# A helical minibinder on a peptidase M41 domain

The surface covered by this binder was largely helical, with leucine, methionine and tryptophan side chains lying among arginines and glutamines. It belonged to a peptidase M41 domain-containing protein from a Planctomycetaceae bacterium. All structures and binding changes described here were computed from modelled interfaces, and none was measured.

Target sequence: MAGPDADGMTSLAYHEAGHAVVAAWLGAEVLFVTLEPDPDDGPRRDGDAAIRWHHRGSTPQELALRELMAVLAGPVCEMIHEGVERPLDRWSPWAADWQLAVELADRLVPSPGRIERLIETTVWQLRALAERQAFWQVIAEVADLLEAHQSIEGESVHESLGRWLGD

Starting binder, 71 residues: MSKELKREIKYLEALLEFKDKISSTDDARELMRLPQIMIEIQLKIIKIDNEDDEDDDDDFDDDDDDDDRRY

Backbone model:
């Protein structure tokens, strides 16, 4: 069915799956993922991916780069799923992701002009990863679990990643 | 060749290296090795962007053991 049955919940599921799967793939521990809004936040469309980054053995630049990739993965996976291009810097549902991406990129490059370039490059790399079928199947599987259960424990993300991208 | 042009060539070479690596990876087990390769190539790209800075002051010393994030 084209157009009218695009479910905002399905788009949110791909958004949160993007954050969780890419973070896990880059070595983070996923604590949980949810499509349910936090009652204290109040926004109508407000999922959450709770991620723990481990600092041991990593430089601050490496950690910031991993976080940048993970934070951009939400919007990128959502755009790929919808087949629609949206401006990362001016689409209000992604305002928090954009602000964090800019803050992370600012730690990595010396000037504002380079921030945009780093973000554009990172988006291009994430899209290239998503073209790999095995990687996209992890995203889709986690999004399906989120739609079915509304909230999943991080172990489900790690198990899905290992099944499609490992032994 | 200008300093800026040389930097852009190095930048393009790093992007092409990334594309070659990901395009040549066809099975799932090989994909699990990509995270470190991506990080290495991305750090190379960042280093190219930073080559012209004289006062690279590394002030990332407020790290804890772990950080939790909510996305």

At the start, the binder's first helix lay along target R117, T121 and W124, its second sat near R132 and L165, and its third ran from W25 past L65 to R114. An acidic tail reached the region around target R52. Each design was made from, and compared with, the best so far, called the parent. Mutations always refer to the binder.

## 1. F60L

F60, in the binder's tail, had no lasting contact with the target. Computed binding was essentially unchanged, and the parent stayed. Leucine also found no partner, and a new backbone hydrogen bond between binder S23 and target R132 brought no evident benefit.

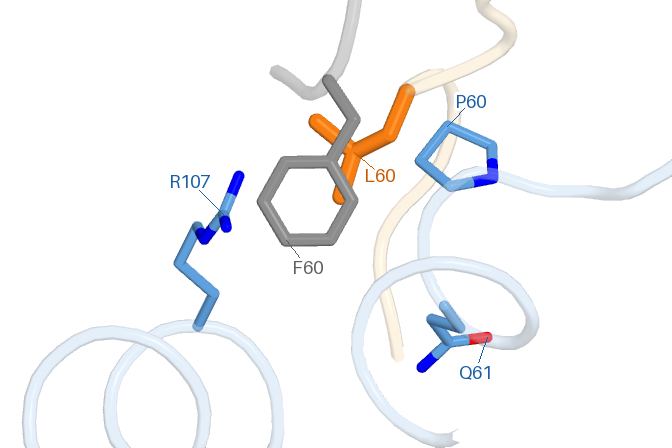
F60L near target P60, Q61 and R107, with the old side chain gray, the new one orange and target residues blue. Each close-up shows one of several predicted models, with close polar atoms joined by dashes; the text follows the consensus of the predictions, so the two can differ.

## 2. Q42N

Q42, in the third helix, lay against target L65, M69 and Q125 and hydrogen-bonded to T122 and Q125. The mutation was favored by the calculation and carried forward. Asparagine kept the L65 contact and the Q125 bond, while binder Y11 lost its bond to target R117. Since contacts were fewer, they do not explain the gain, though a shorter amide may have fitted more comfortably.

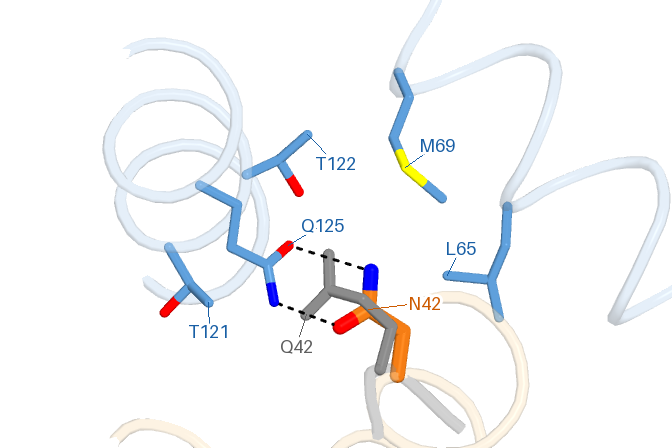
Q42N among target L65, M69, T122 and Q125.

## 3. D49F

D49, late in the third helix, formed salt bridges with target R114 and R117. The modelled interface improved, making this design the parent. Phenylalanine rested against target V109, R114, R117 and L118, with a backbone hydrogen bond to R114. Arginine has a hydrocarbon stem as well as a charged tip, and covering those stems and their nonpolar neighbours probably outweighed the salt bridges.

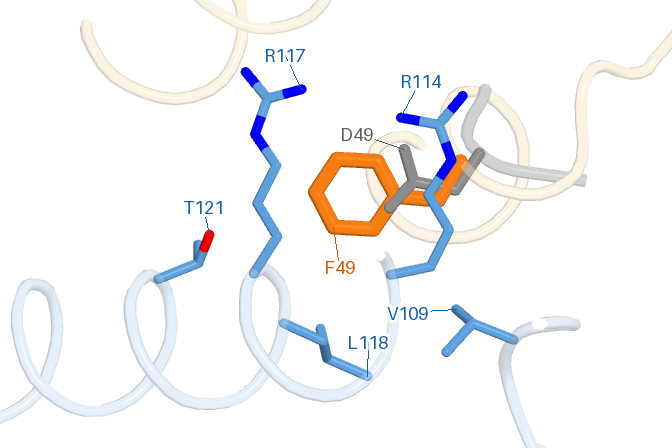
D49F beside target V109, R114, R117 and L118.

## 4. L16A

L16, in the first helix, made no persistent target contact. The calculation was indifferent to the mutation, which was not kept. Alanine made none either, suggesting that this side chain lay outside the interface.

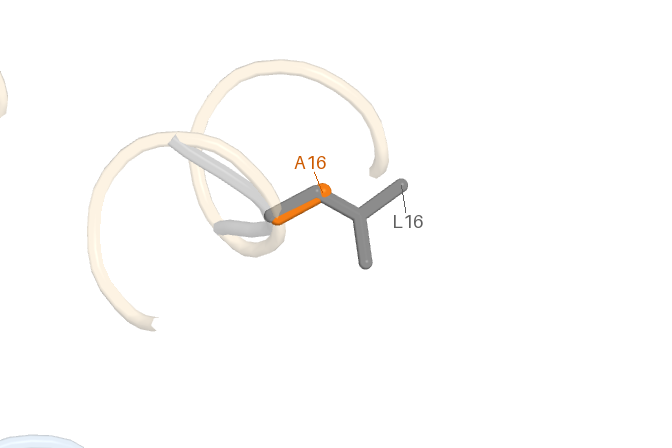
L16A, with no target residue near enough to draw.

## 5. F49M

The parent's F49 covered target V109, R114, R117 and L118. Computed binding held level, and phenylalanine stayed. Methionine gave up packing against R114 but preserved the other contacts, including the backbone bond, and binder N50 now touched V109. Nonpolar bulk apparently mattered more here than an aromatic ring.

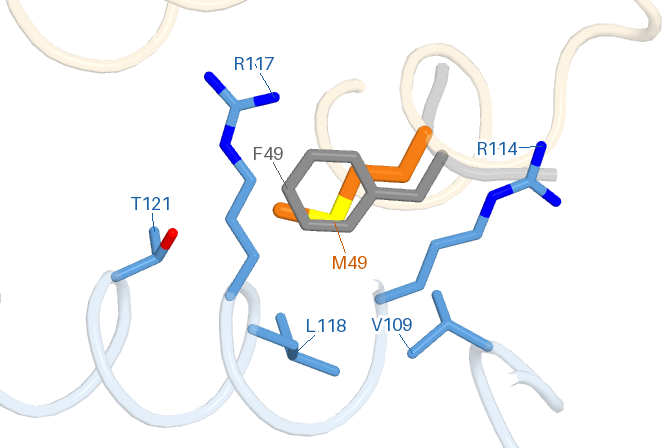
F49M beside target V109, R114, R117 and L118.

## 6. L34M

L34, in the loop before the third helix, leaned on target W25. There was no predicted gain or loss, so the parent remained. Methionine met the same tryptophan, as might be expected of a similarly sized hydrophobic residue.

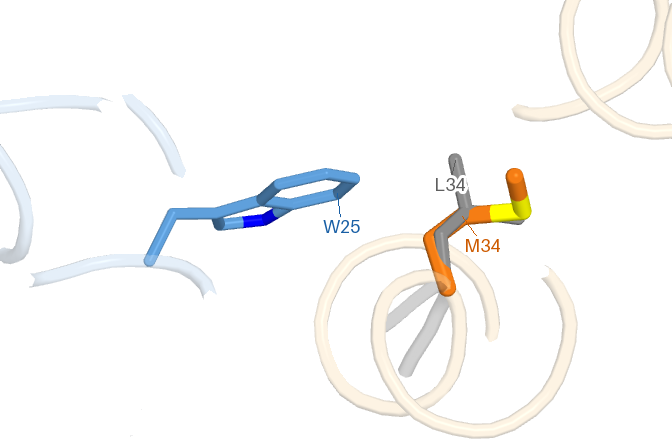
L34M next to target W25.

## 7. K19Y + M32L

K19, in the first helix, lay on target W124 and formed a salt bridge with E131, while M32, in the second, touched L165. The modelled interface was about as good as before, and neither mutation was adopted. Tyrosine contacted W124 and A128, leucine still reached L165, and binder M38 lost target M69. Added packing may have offset the missing salt bridge, but the individual effects were not separated.

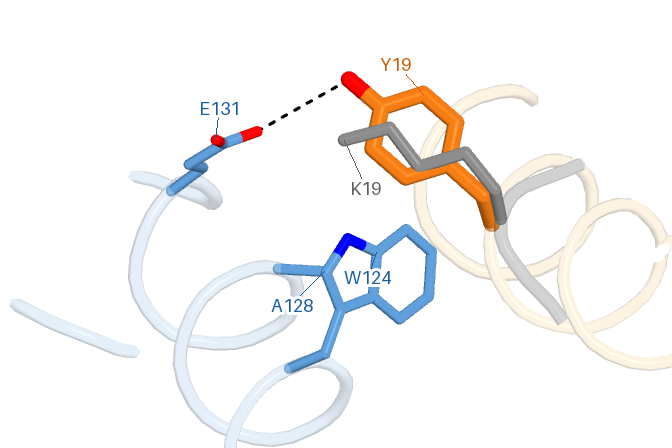
K19Y near target W124, A128 and E131.

## 8. Y11L

Y11, in the first helix, packed against target R117 and T121 and hydrogen-bonded to T121. Computed binding went down, and tyrosine was retained. Leucine touched both residues but could not form the bond, the likely cause of the loss. New contacts from binder L15 to target T121 and Q125, and from L43 to Q61, did not compensate.

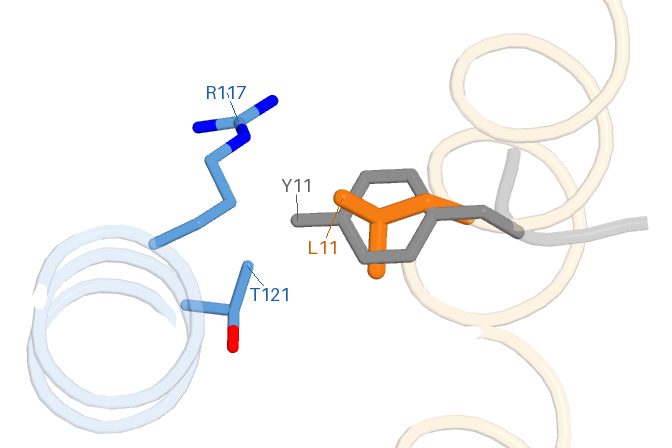
Y11L against target R117 and T121.

## 9. I22N + T25A

I22, ending the first helix, packed against target L129 and R132; both it and T25, in the second helix, made backbone hydrogen bonds to R132. The pair gave a predicted gain and entered the parent.

The binder shifted. N22 kept the R132 bond and added one to the backbone of target A128, while A25 only grazed R132. Binder I39 gained target L26 as P35 lost it, and the salt bridges from binder K19 to E131 and D26 to R132 disappeared. An amide satisfying a backbone group could explain the improvement, but neither mutation was tried alone.

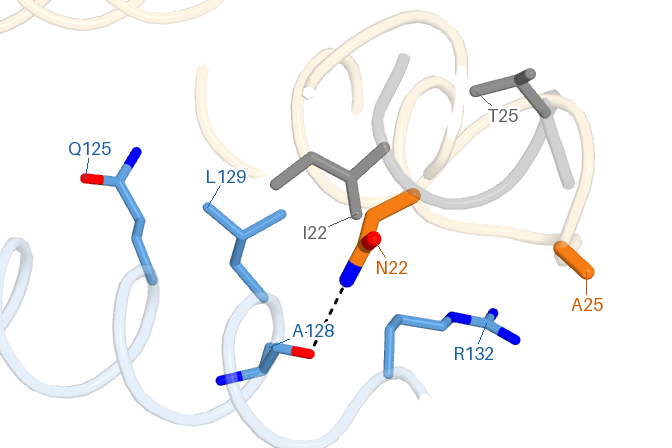
I22N + T25A near target A128, L129 and R132.

## 10. N42F

N42 touched target L65 and hydrogen-bonded to Q125. The mutation was strongly disfavored by the calculation and was dropped. No reliable binding pose emerged, so new contacts could not be assigned. A rigid ring unable to replace the amide's bond was probably too large for this site.

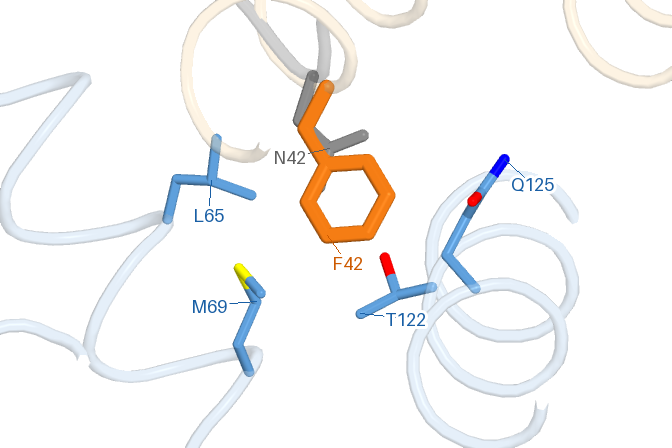
N42F with target L65, M69, T122 and Q125.

## 11. L34M + I39V

In this parent, loop residue L34 had no stable target contact, whereas I39, in the third helix, met target L26, E62, L65 and R66. Computed binding scarcely moved, and the parent stood. M34 reached target L129, and V39 touched E62 and M69. Binder N22, A28 and P35 gained packing on target R132, L165 and L26, respectively, perhaps balancing what the smaller valine gave up.

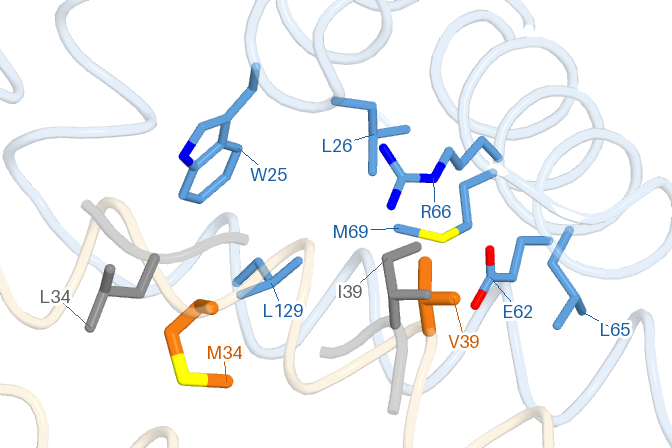
L34M + I39V among target W25, L26, E62, L65, M69 and L129.

## 12. P35A

P35, at the start of the third helix, sat against target W25. A large predicted loss ruled out the mutation. The complex could no longer be modelled with confidence. Proline both packs well on aromatic rings and restricts the backbone, and either role may have been needed.

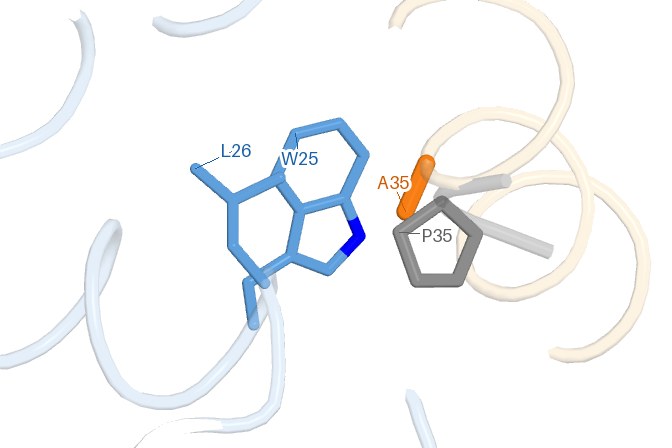
P35A near target W25 and L26.

## 13. L43F

L43, midway along the third helix, contacted target Q61 and L65. The modelled interface deteriorated sharply, and leucine stayed. Phenylalanine added target E62, but the binder moved, separating its L15, Q36 and I39 from target W124, R66 and L26, respectively. The larger ring seems to have displaced the binder at the expense of contacts elsewhere.

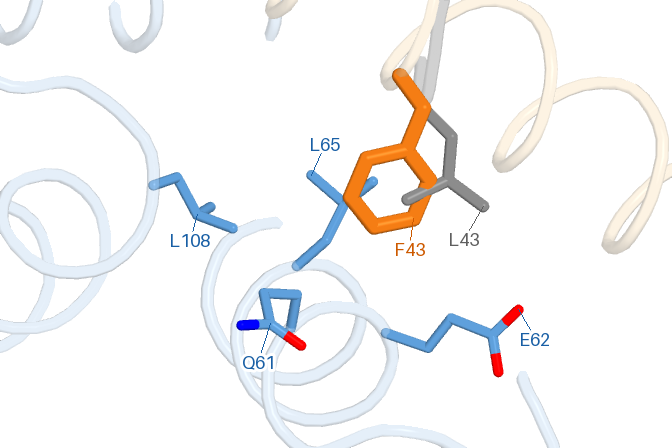
L43F beside target Q61, E62 and L65.

## 14. R7P + Y11H

In the first helix, R7 lay near the like-charged target R114, and Y11 packed on R117 and hydrogen-bonded to T121. Computed binding fell steeply, and both mutations were discarded. There was no trustworthy pose to inspect. Proline may have disrupted the helix, or the shorter histidine may have missed T121; their contributions could not be told apart.

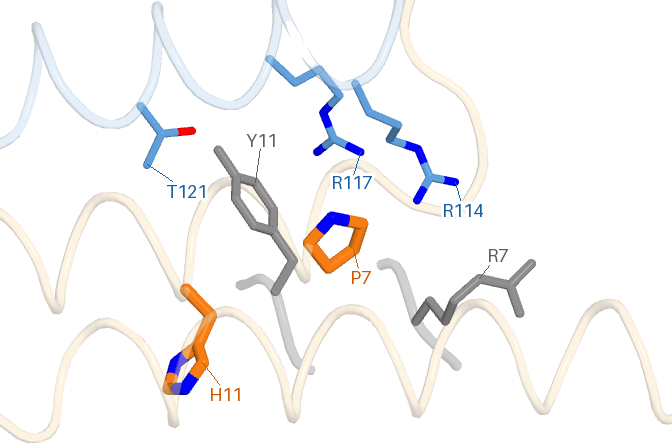
R7P + Y11H laid onto the parent's pose, near target R114, R117 and T121.

## 15. E8I + L15K

E8 formed a salt bridge with target R117, and L15, further along the first helix, rested on W124. The calculation heavily disfavored the pair, leaving the parent in place. Neither new residue held a target contact. In a shifted pose, binder L12 met target W124 and Q125 and binder E13 met W124, while Y11 lost R117 and T121 and R7 left R114. Removing a charge pair, placing a charge at a hydrophobic contact, or both, probably unseated the helix.

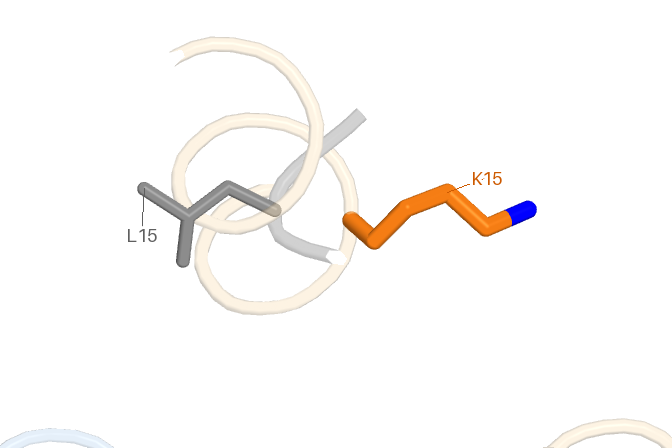
L15K, with the old binder laid onto the new pose and no target residue near enough to draw.

## 16. N42M

The parent's N42 contacted target L65 and hydrogen-bonded to Q125. The result was a predicted loss, so asparagine remained. Methionine packed more widely, on target L65, T121, T122 and Q125, but lacked the bond. Binder Y11 and N22 gained packing on target T121 and R132, while F18 lost W124. Taken with glutamine and phenylalanine, this suggested a site suited to a short polar side chain.

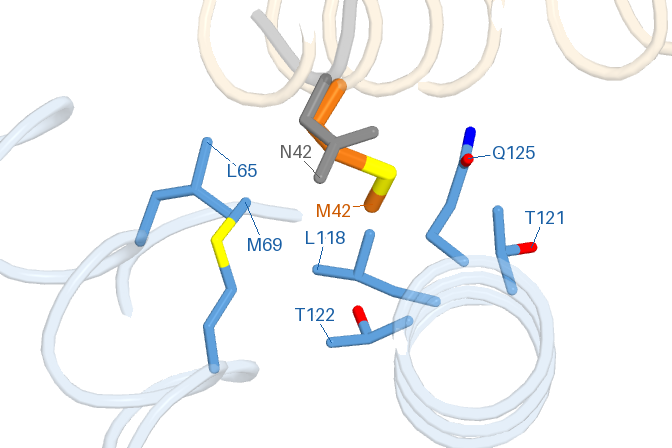
N42M among target L65, T121, T122 and Q125.

## 17. D62A

D62, in the acidic tail, had no consistent target partner. Computed binding stayed about the same, and the mutation was not kept. Alanine was equally unengaged, so this charge probably contributed little.

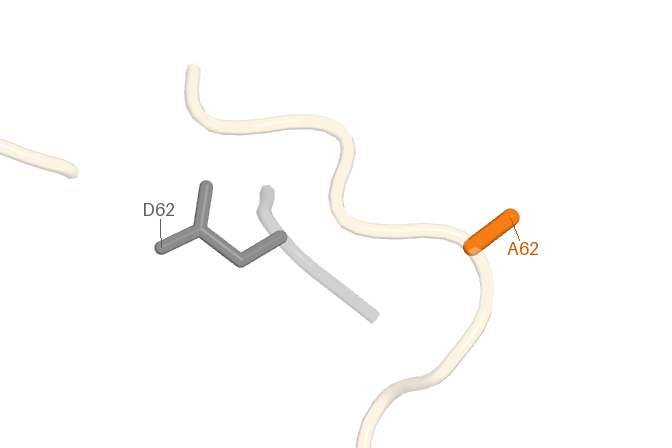
D62A, with the old binder laid onto the new pose and no target residue near enough to draw.

## The resulting binder

The best design was design 9, carrying I22N + T25A + Q42N + D49F. Its predicted binding was far better than that of the starting binder, and its interface was modelled with confidence. The original contacts of tail residues 66 to 71 were absent.

Final sequence: MSKELKREIKYLEALLEFKDKNSSADDARELMRLPQIMIEINLKIIKIFNEDDEDDDDDFDDDDDDDDRRY

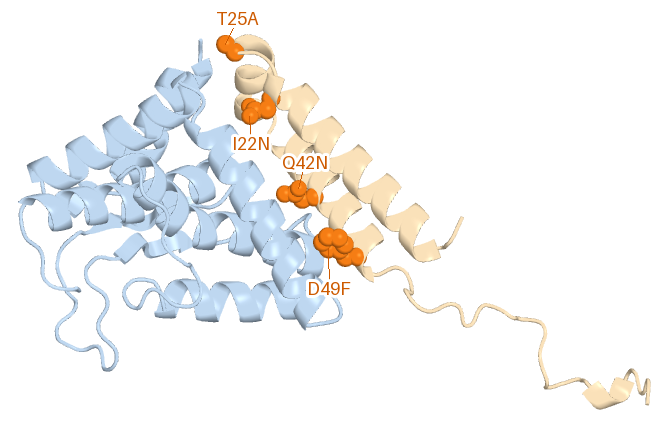
The final complex, with the target pale blue, the binder pale orange and side chains that differ from the start as orange spheres.

## What the target wants from a binder

Along the binder's third helix, the predictions favored proline at 35 against target W25, a short amide at 42 bonding to Q125, and leucine at 43 beside Q61 and L65. At 49 they favored a large nonpolar residue, phenylalanine or methionine, over target V109, R117 and L118. Binder M38, I39 and I46 completed this hydrophobic face, although none was varied alone.

In the first helix, the predictions favored tyrosine at 11, bonding to target T121. Evidence from paired mutations only also supported keeping E8 opposite target R117 and L15 on W124, and combining N22, by the backbone of target A128, with A25.

The calculations argued against alanine at 35, methionine or phenylalanine at 42, phenylalanine at 43, leucine at 11, and the pairs R7P + Y11H and E8I + L15K. The substitutions tried at 16, 34, 60 and 62 made little difference. Throughout, a suitable fit appeared to count for more than additional contacts.